# Fitting a minibinder to 8-oxo-dGTP diphosphatase

The target, a bacterial 8-oxo-dGTP diphosphatase: MSLVEVAAALIRDERGRYLIAQRAAGAPHAGLWEFPGGKRHAGESLEECLRRELTEELGARFQVGERVDVVVWPETDPTIALSFYRCLHEDGAIEARAAQTVAWVEPARLGDYDFPPADRALIDRLRTAG

The starting binder, 73 residues long: MSEDKRRRERAEIALKKYERQAEALEKEPDKEKARKILRLLAEMVNELPRILSDEVIERAFEVAAKLVKVIKQ

Predicted starting complex, target first:
């Protein structure tokens, strides 16, 4: 019915690699890779959404920084507005609590992973920007 | 005035237009027009994501939500 707002985290390590997660077997779109995050619930900000999702999915705490990219897919059903936030690891061991696995991936190698169509424009930008 | 500032100003003008159009469509629904405006709004946001302030992006999401509601009626 309404717009679906999604927040996703761009988490980089000291080597500049991005943390990505593979969707669990048996889940919708199993096997595809994504940046950690999820759908915003009524009554929460996108920052609050990310903190909640990152704790649930990774078990660690993150500082949510600035929104660095946005993608709106007007032709999908439901229509999706996806926001990407720079996030800094603050505390705790990062675990694959929801995903099948997680990986730290150099920007140049992001193209080796299968992402949903909604993420492809961002992937292209990240690969070329470093 | 910088090129980014000019782009932000043009986006603000377009967004105000889209806001007015979305309000009109809530009163007199037209699914085809709502889809067209949603596409234009998405193009604006997708081409300028690092230029637009959080406030502008949030307003754009509010407009998109109104248009989606019209499309789904």
């Amino acid at each position: 019915m309404s717009l679906v707002e999604v927040a996703a985290a761009l988490i980089r390590d000291e080597r500049g690699r991005y943390l990505i997660a593979q969707r669990a077997a048996g889940a919708p779109h199993a096997g595809l890779w994504e940046f950690p995050g999820g759908k915003r619930h009524a009554g929460e900000s996108l920052e609050e959404c990310l903190r909640r999702e990152l704790t649930e999915e990774l078990g660690a705490r993150f500082q949510v920084g600035e929104r660095v990219d946005v993608v709106v897919w007007p032709e999908t059903d439901p229509t999706i507005a996806l926001s990407f936030y720079r996030c800094l690891h603050e505390d705790g061991a990062i675990e694959a609590r929801a995903a099948q696995t997680v990986a730290w991936v150099e920007p140049a190698r992001l193209g080796d992973y299968d992402f949903p169509p909604a993420d492809r424009a961002l992937i292209d930008r990240l690969r070329t920007a470093g | 005035m910088s090129e980014d500032k000019r782009r932000r100003e043009r986006a603000e003008i377009a967004l105000k237009k889209y806001e007015r159009q979305a309000e009109a469509l809530e009163k007199e629904p037209d699914k085809e027009k709502a889809r067209k405006i949603l596409r234009l709004l998405a193009e604006m946001v997708n081409e300028l994501p690092r230029i637009l302030s959080d406030e502008v992006i949030e307003r754009a999401f509010e407009v998109a939500a109104k248009l989606v509601k019209v499309i789904k009626q």

The site centres on target strands carrying the nonpolar L3, V70, V72 and A81, bordered by P74 and the charged E5, R67, D69, E75 and D77. The binder faces it with helix 2 (including positions 38 to 49) and helix 3 (including 54 to 72).

Every structure and binding effect here is computed; none is measured. Each variant is built from and compared with the working design, the best binder so far.

## 1. Variant F61V

Following F61V, how does the binder compare with the starting design?

Prediction: It binds worse.

On helix 3, the binder's F61 rests against target E5, V70 and A81. Valine only grazes target L3, E5 and A81, so lost nonpolar coverage is the likely cost.

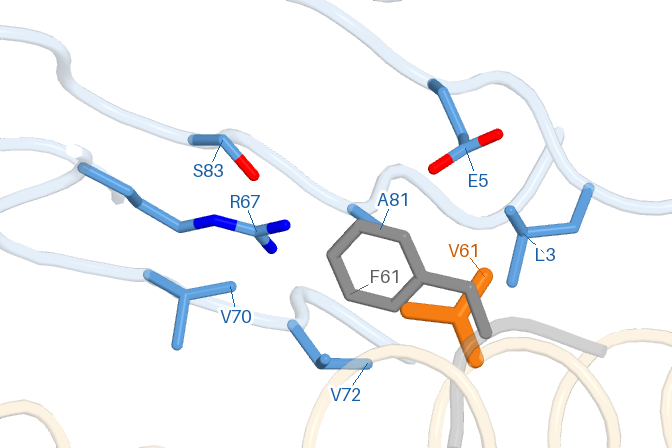
F61V, with the old side chain gray, the new one orange, and target residues including E5, V70 and A81 blue. Only one of the repeated predictions is pictured each time, with dashes for its possible hydrogen bonds; only those that persist from model to model count as bonds in the text.

## 2. Variant N46R and D54P

What happens to binding when the binder carries N46R and D54P?

Prediction: It probably deteriorates sharply.

The binder's N46 hydrogen-bonds to the backbone of target V72, and its D54 forms a salt bridge with target R67. The variant cannot be placed reliably. Arginine may be too long for that hydrogen bond, while proline has no charge to offer.

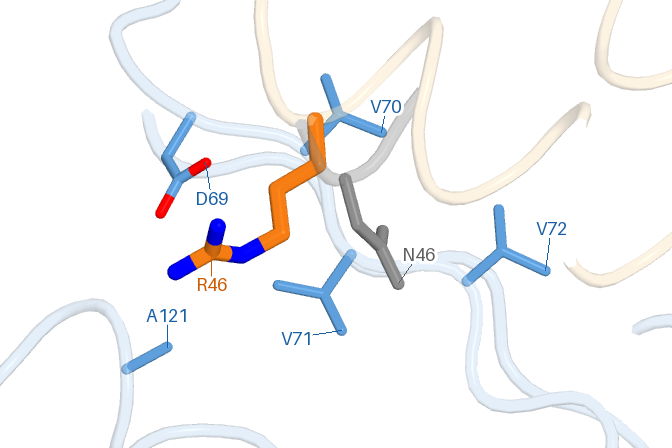
N46R beside target V70, V71 and V72.

## 3. Variant F61Y

Does F61Y sacrifice predicted binding strength?

Prediction: Yes, a great deal.

Tyrosine adds just a hydroxyl to the ring that meets target E5, V70 and A81, yet no dependable complex emerges. Perhaps that polar group finds neither room nor a partner there.

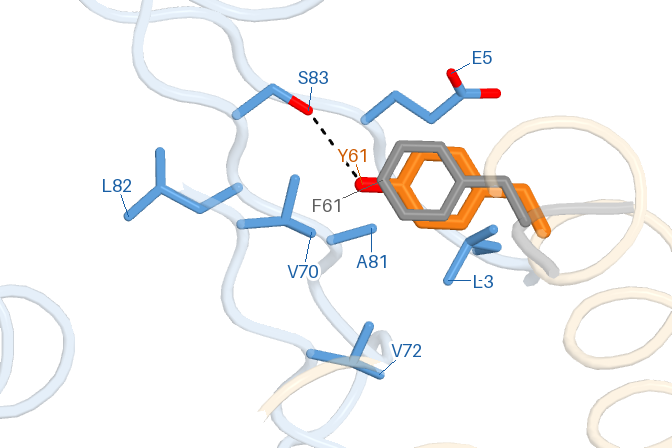
F61Y near target E5, V70 and A81.

## 4. Variant N46V and P49M

Does modelled binding survive N46V and P49M intact?

Prediction: No, it weakens greatly.

Valine's side chain cannot replace asparagine's hydrogen bond to target V72, and methionine needs more space than the proline lying against target D69 and V70. Either could unsettle helix 2, but the new contacts are uncertain.

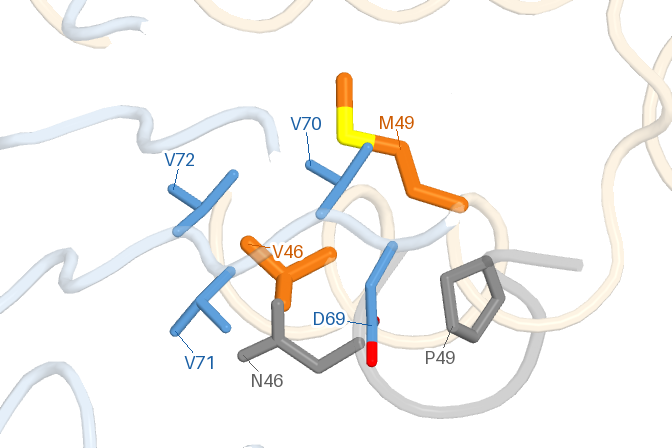
N46V and P49M laid onto the earlier design's pose, beside target D69, V70 and V72.

## 5. Variant V45F and I57W

Following V45F and I57W, how does the binder compare with the working design?

Prediction: It binds far worse.

The binder's V45 touches target V70 and V72 from helix 2, and its I57 touches target R67 and V70 from helix 3. With two aromatic rings here, no convincing arrangement appears, possibly because they crowd the same target valine.

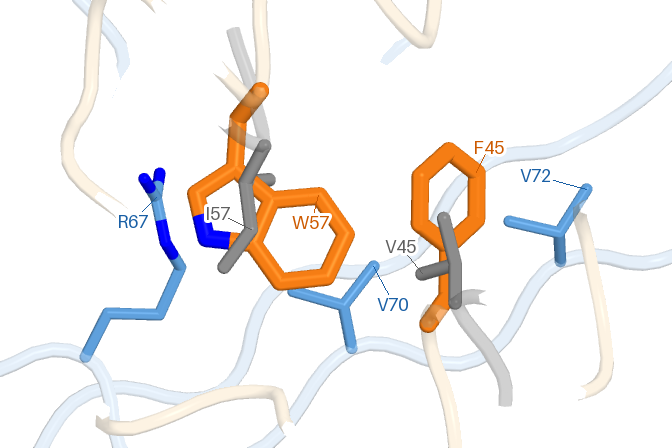
V45F and I57W with target R67, V70 and V72.

## 6. Variant P49I

What happens to binding when the binder carries P49I?

Prediction: It probably deteriorates.

At the end of helix 2, isoleucine meets target D69 and V70 just as proline does. The contacts do not explain the loss.

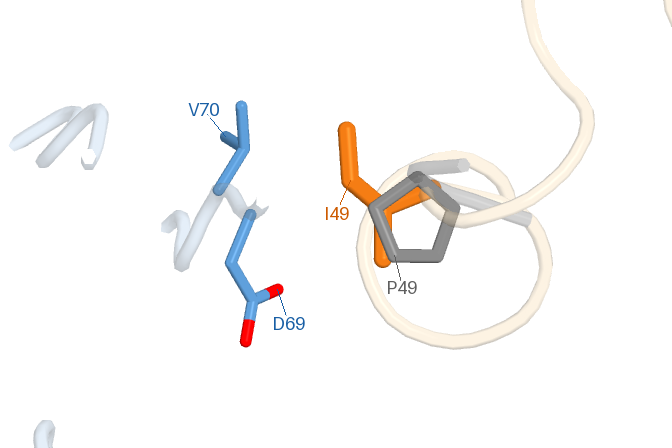
P49I beside target D69 and V70.

## 7. Variant F61V and V68A

Do F61V and V68A together sacrifice predicted binding strength?

Prediction: No, strength improves.

Binder position 61 keeps target E5 and A81 but releases V70, while position 68 keeps target S2 but releases T79. Since F61V alone fares worse, V68A makes the difference in this pairing, though it is never tested singly. Shrinking both may let helix 3 settle more evenly. Both replacements enter the working design.

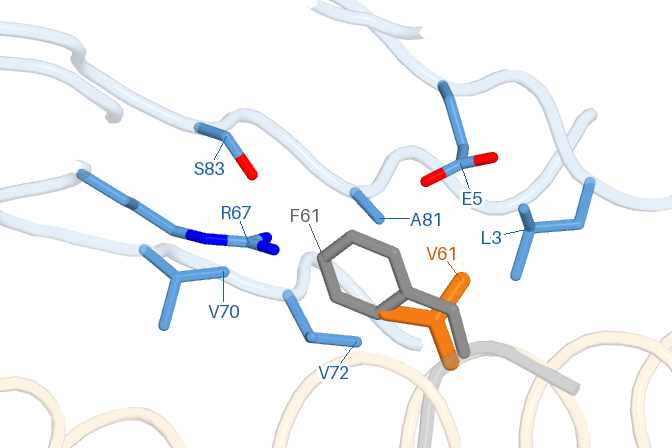
F61V among target L3, E5, V70 and A81.

## 8. Variant A42G and V61I

Does modelled binding survive A42G and V61I intact?

Prediction: No, it weakens.

The binder's A42 nestles against target V72 and P74, whereas glycine merely brushes V72. Isoleucine at 61 retains target E5 and A81. Losing a methyl group and loosening helix 2 is a plausible cause, but the two effects are not separated.

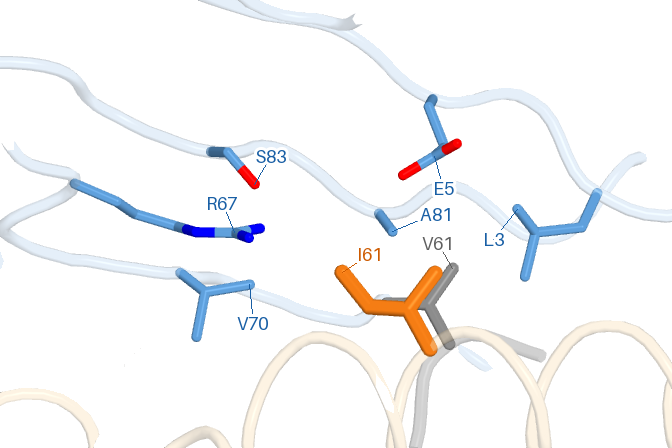
V61I near target E5, V70 and A81.

## 9. Variant R39I

Following R39I, how does the binder compare with the working design?

Prediction: It binds comparably.

Helix 2 trades a salt bridge with target E75 for packing against target P74 and E75. Exposed salt bridges often contribute little, so the exchange may be even. The working design keeps R39.

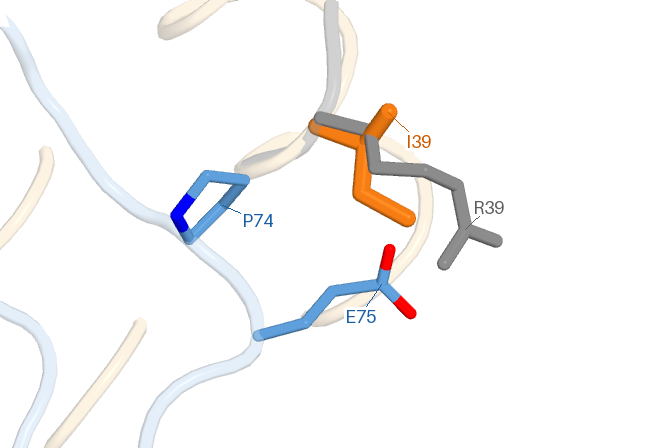
R39I beside target P74 and E75.

## 10. Variant L38W and N46V

What happens to binding when the binder carries L38W and N46V?

Prediction: It probably deteriorates severely.

The binder's L38 leans on target P74, while its N46 touches target V71 and bonds to the V72 backbone. The variant's placement is unresolved. Tryptophan's bulk, valine's missing amide, or both could be responsible.

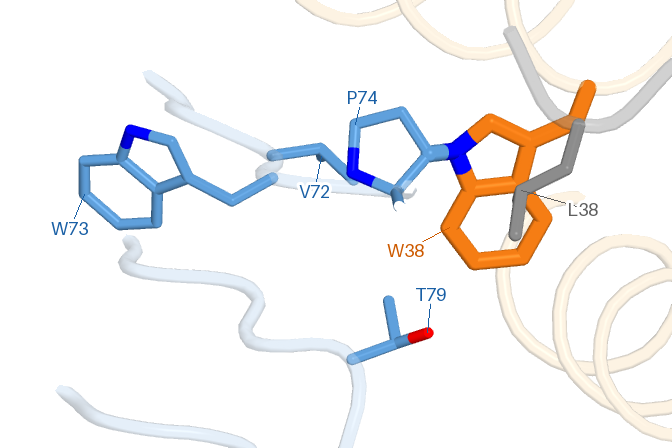
L38W near target V72, W73 and P74.

## 11. Variant A65L

Does A65L sacrifice predicted binding strength?

Prediction: Yes, heavily.

The binder's A65 sits against target L3, and leucine leaves no trustworthy docking. Helix 3 probably passes too close here to admit a large side chain.

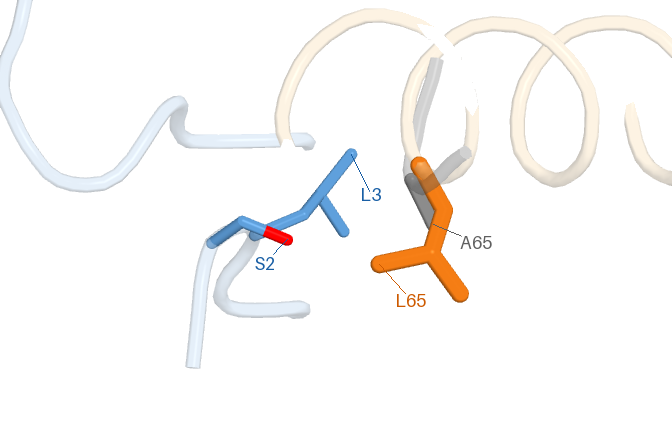
A65L beside target S2 and L3.

## 12. Variant R39G and V45A

Does modelled binding survive R39G and V45A intact?

Prediction: No, it becomes far weaker.

These replacements remove the charge paired with target E75 and shorten the side chain covering target V70, and no reliable complex results. Since R39I tolerates losing the salt bridge, glycine's flexibility or reduced packing at 45 seems the likelier cause.

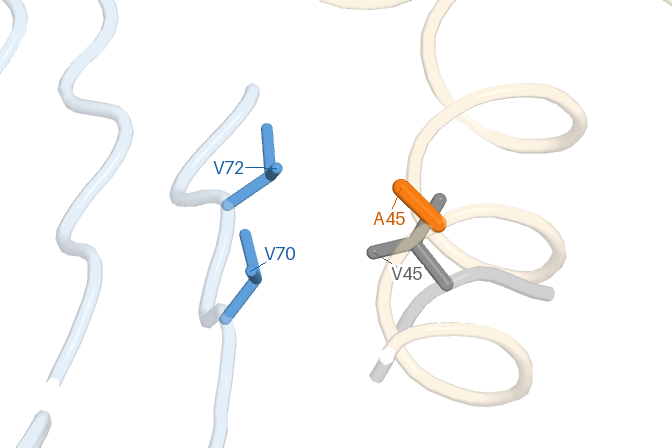
V45A with target V70 and V72.

## 13. Variant A64I and A65G

Following A64I and A65G, how does the binder compare with the working design?

Prediction: It binds better.

The binder's A64 hardly reaches target L3, but isoleucine finds a nonpolar partner in target V72. Position 65 goes from resting on target L3 to skimming S2 and L3, and the binder's N46 loses touch with target V71. New packing and extra clearance may both help helix 3. The pair is carried forward.

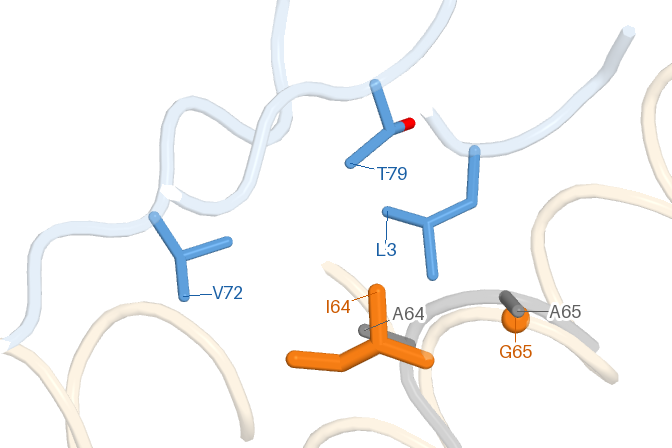
A64I and A65G near target L3, V72 and T79.

## 14. Variant R39D and V61Y

What happens to binding when the binder carries R39D and V61Y?

Prediction: It probably deteriorates greatly.

Aspartate at 39 loses the salt bridge to target E75, which it may repel, and only grazes target P74. Tyrosine at 61 adds target L3, V70 and A81 to valine's contact with E5. Elsewhere, binder R35 gains a hydrogen bond to target P74, while the losses include binder E58's salt bridge with target R67. The ring's broader contact may come with a poorer overall fit.

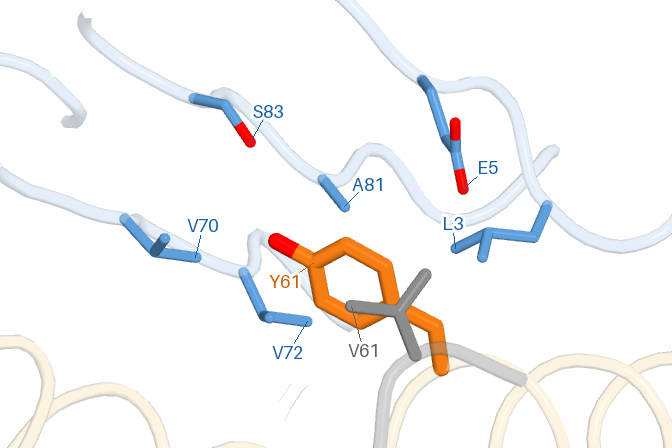
V61Y among target L3, E5, V70 and A81.

## 15. Variant V45R and P49H

Do V45R and P49H sacrifice predicted binding strength?

Prediction: Yes, by a wide margin.

The binder's V45 covers target V70 and V72, and its P49 meets target D69. The variant finds no well-defined position. Burying arginine's charge between valines is probably costly, and histidine may be too bulky.

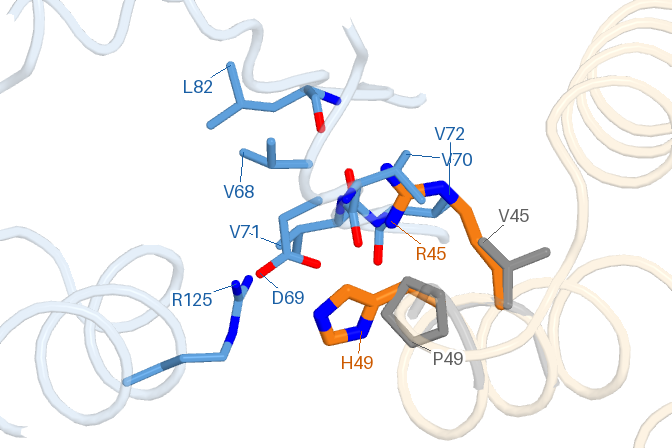
V45R and P49H laid onto the earlier design's pose, near target D69, V70 and V72.

## 16. Variant N46E

Does modelled binding survive N46E intact?

Prediction: No, it weakens drastically.

Glutamate still hydrogen-bonds to the backbone of target V72, but its packing shifts from V72 to V71. Binder A42 loses target P74, and binder V45 loses target V72. The longer, charged side chain seems to keep the bond at its neighbours' expense.

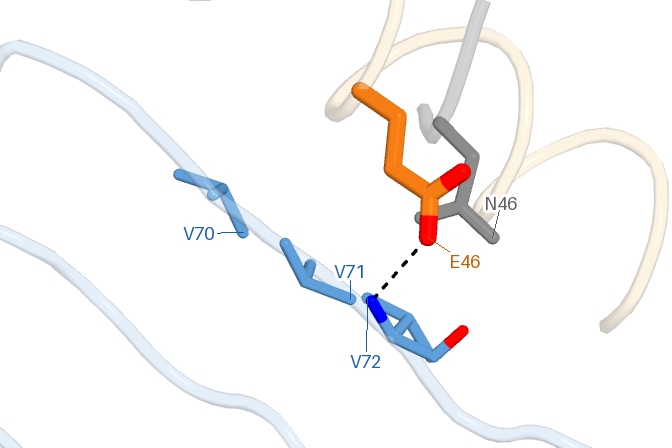
N46E beside target V70, V71 and V72.

## 17. Variant P49I and K72I

Following P49I and K72I, how does the binder compare with the working design?

Prediction: It binds far worse.

Isoleucine at 49 spreads from target D69 onto V68 and V70. Position 72 exchanges target S2 and a salt bridge with target D77 for contact with target E75. Binder V45 also loses its contact with target V72, and binder N46 its backbone hydrogen bond, suggesting that helix 2 is displaced.

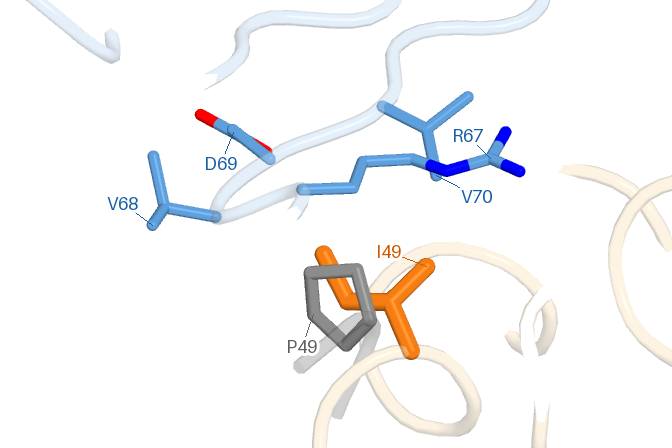
P49I with the old binder laid onto the new pose, beside target V68, D69 and V70.

## 18. Variant P49A

What happens to binding when the binder carries P49A?

Prediction: It probably improves.

Proline touches target D69, whereas alanine sets its methyl group against target V70. A small, helix-friendly residue appears to suit this spot, consistent with the poorer showing of every variant carrying isoleucine, methionine or histidine here. P49A is kept.

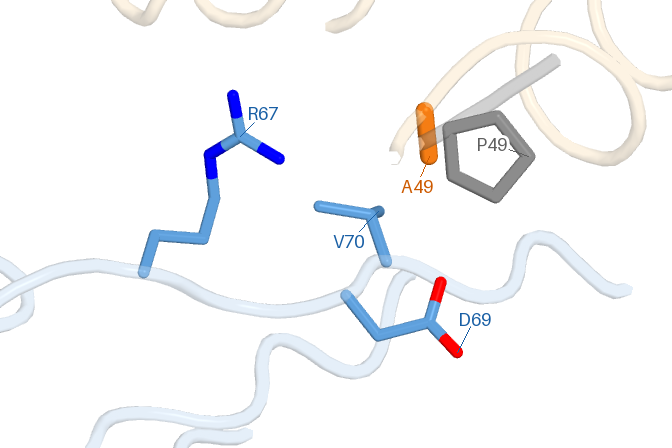
P49A near target R67, D69 and V70.

## What the target wants

The best design overall carries P49A, F61V, A64I, A65G and V68A. It is predicted to bind far better than the start, with a confidently modelled interface.

Its sequence: MSEDKRRRERAEIALKKYERQAEALEKEPDKEKARKILRLLAEMVNELARILSDEVIERAVEVIGKLAKVIKQ

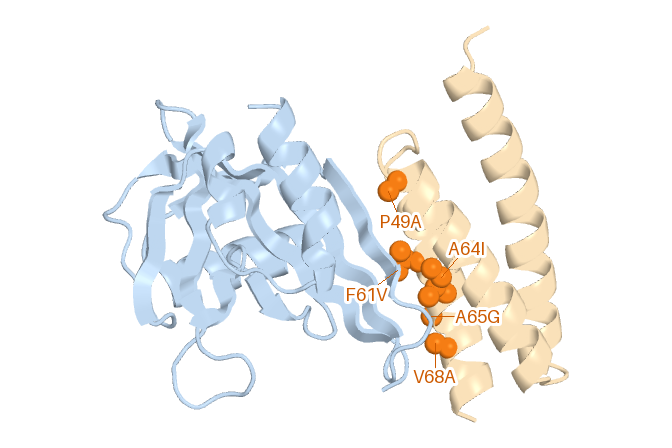
The final complex, with the target pale blue, the binder pale orange and side chains that differ from the start as orange spheres.

The predictions favor moderate-sized aliphatic side chains over target V70 and V72, supplied by binder V45, I57 and I64, with L38 against target P74. They favor asparagine at 46, a short, neutral partner for the backbone of target V72. Small residues suit the close approaches: alanine at 42 and 49, valine at 61 together with alanine at 68, and glycine at 65 together with isoleucine at 64.

Around this core, binder R39, R50, D54 and K72 form salt bridges with target E75, D69, R67 and D77, respectively, although isoleucine serves about as well at 39.

The predictions argue against tyrosine at 61, leucine at 65, glutamate at 46 and bulk at 49. Paired replacements also cast doubt on large rings at 38, 45 and 57, charge at 45, and glycine in helix 2. On this surface, they favor a close fit of both helices over extra contacts from one large side chain.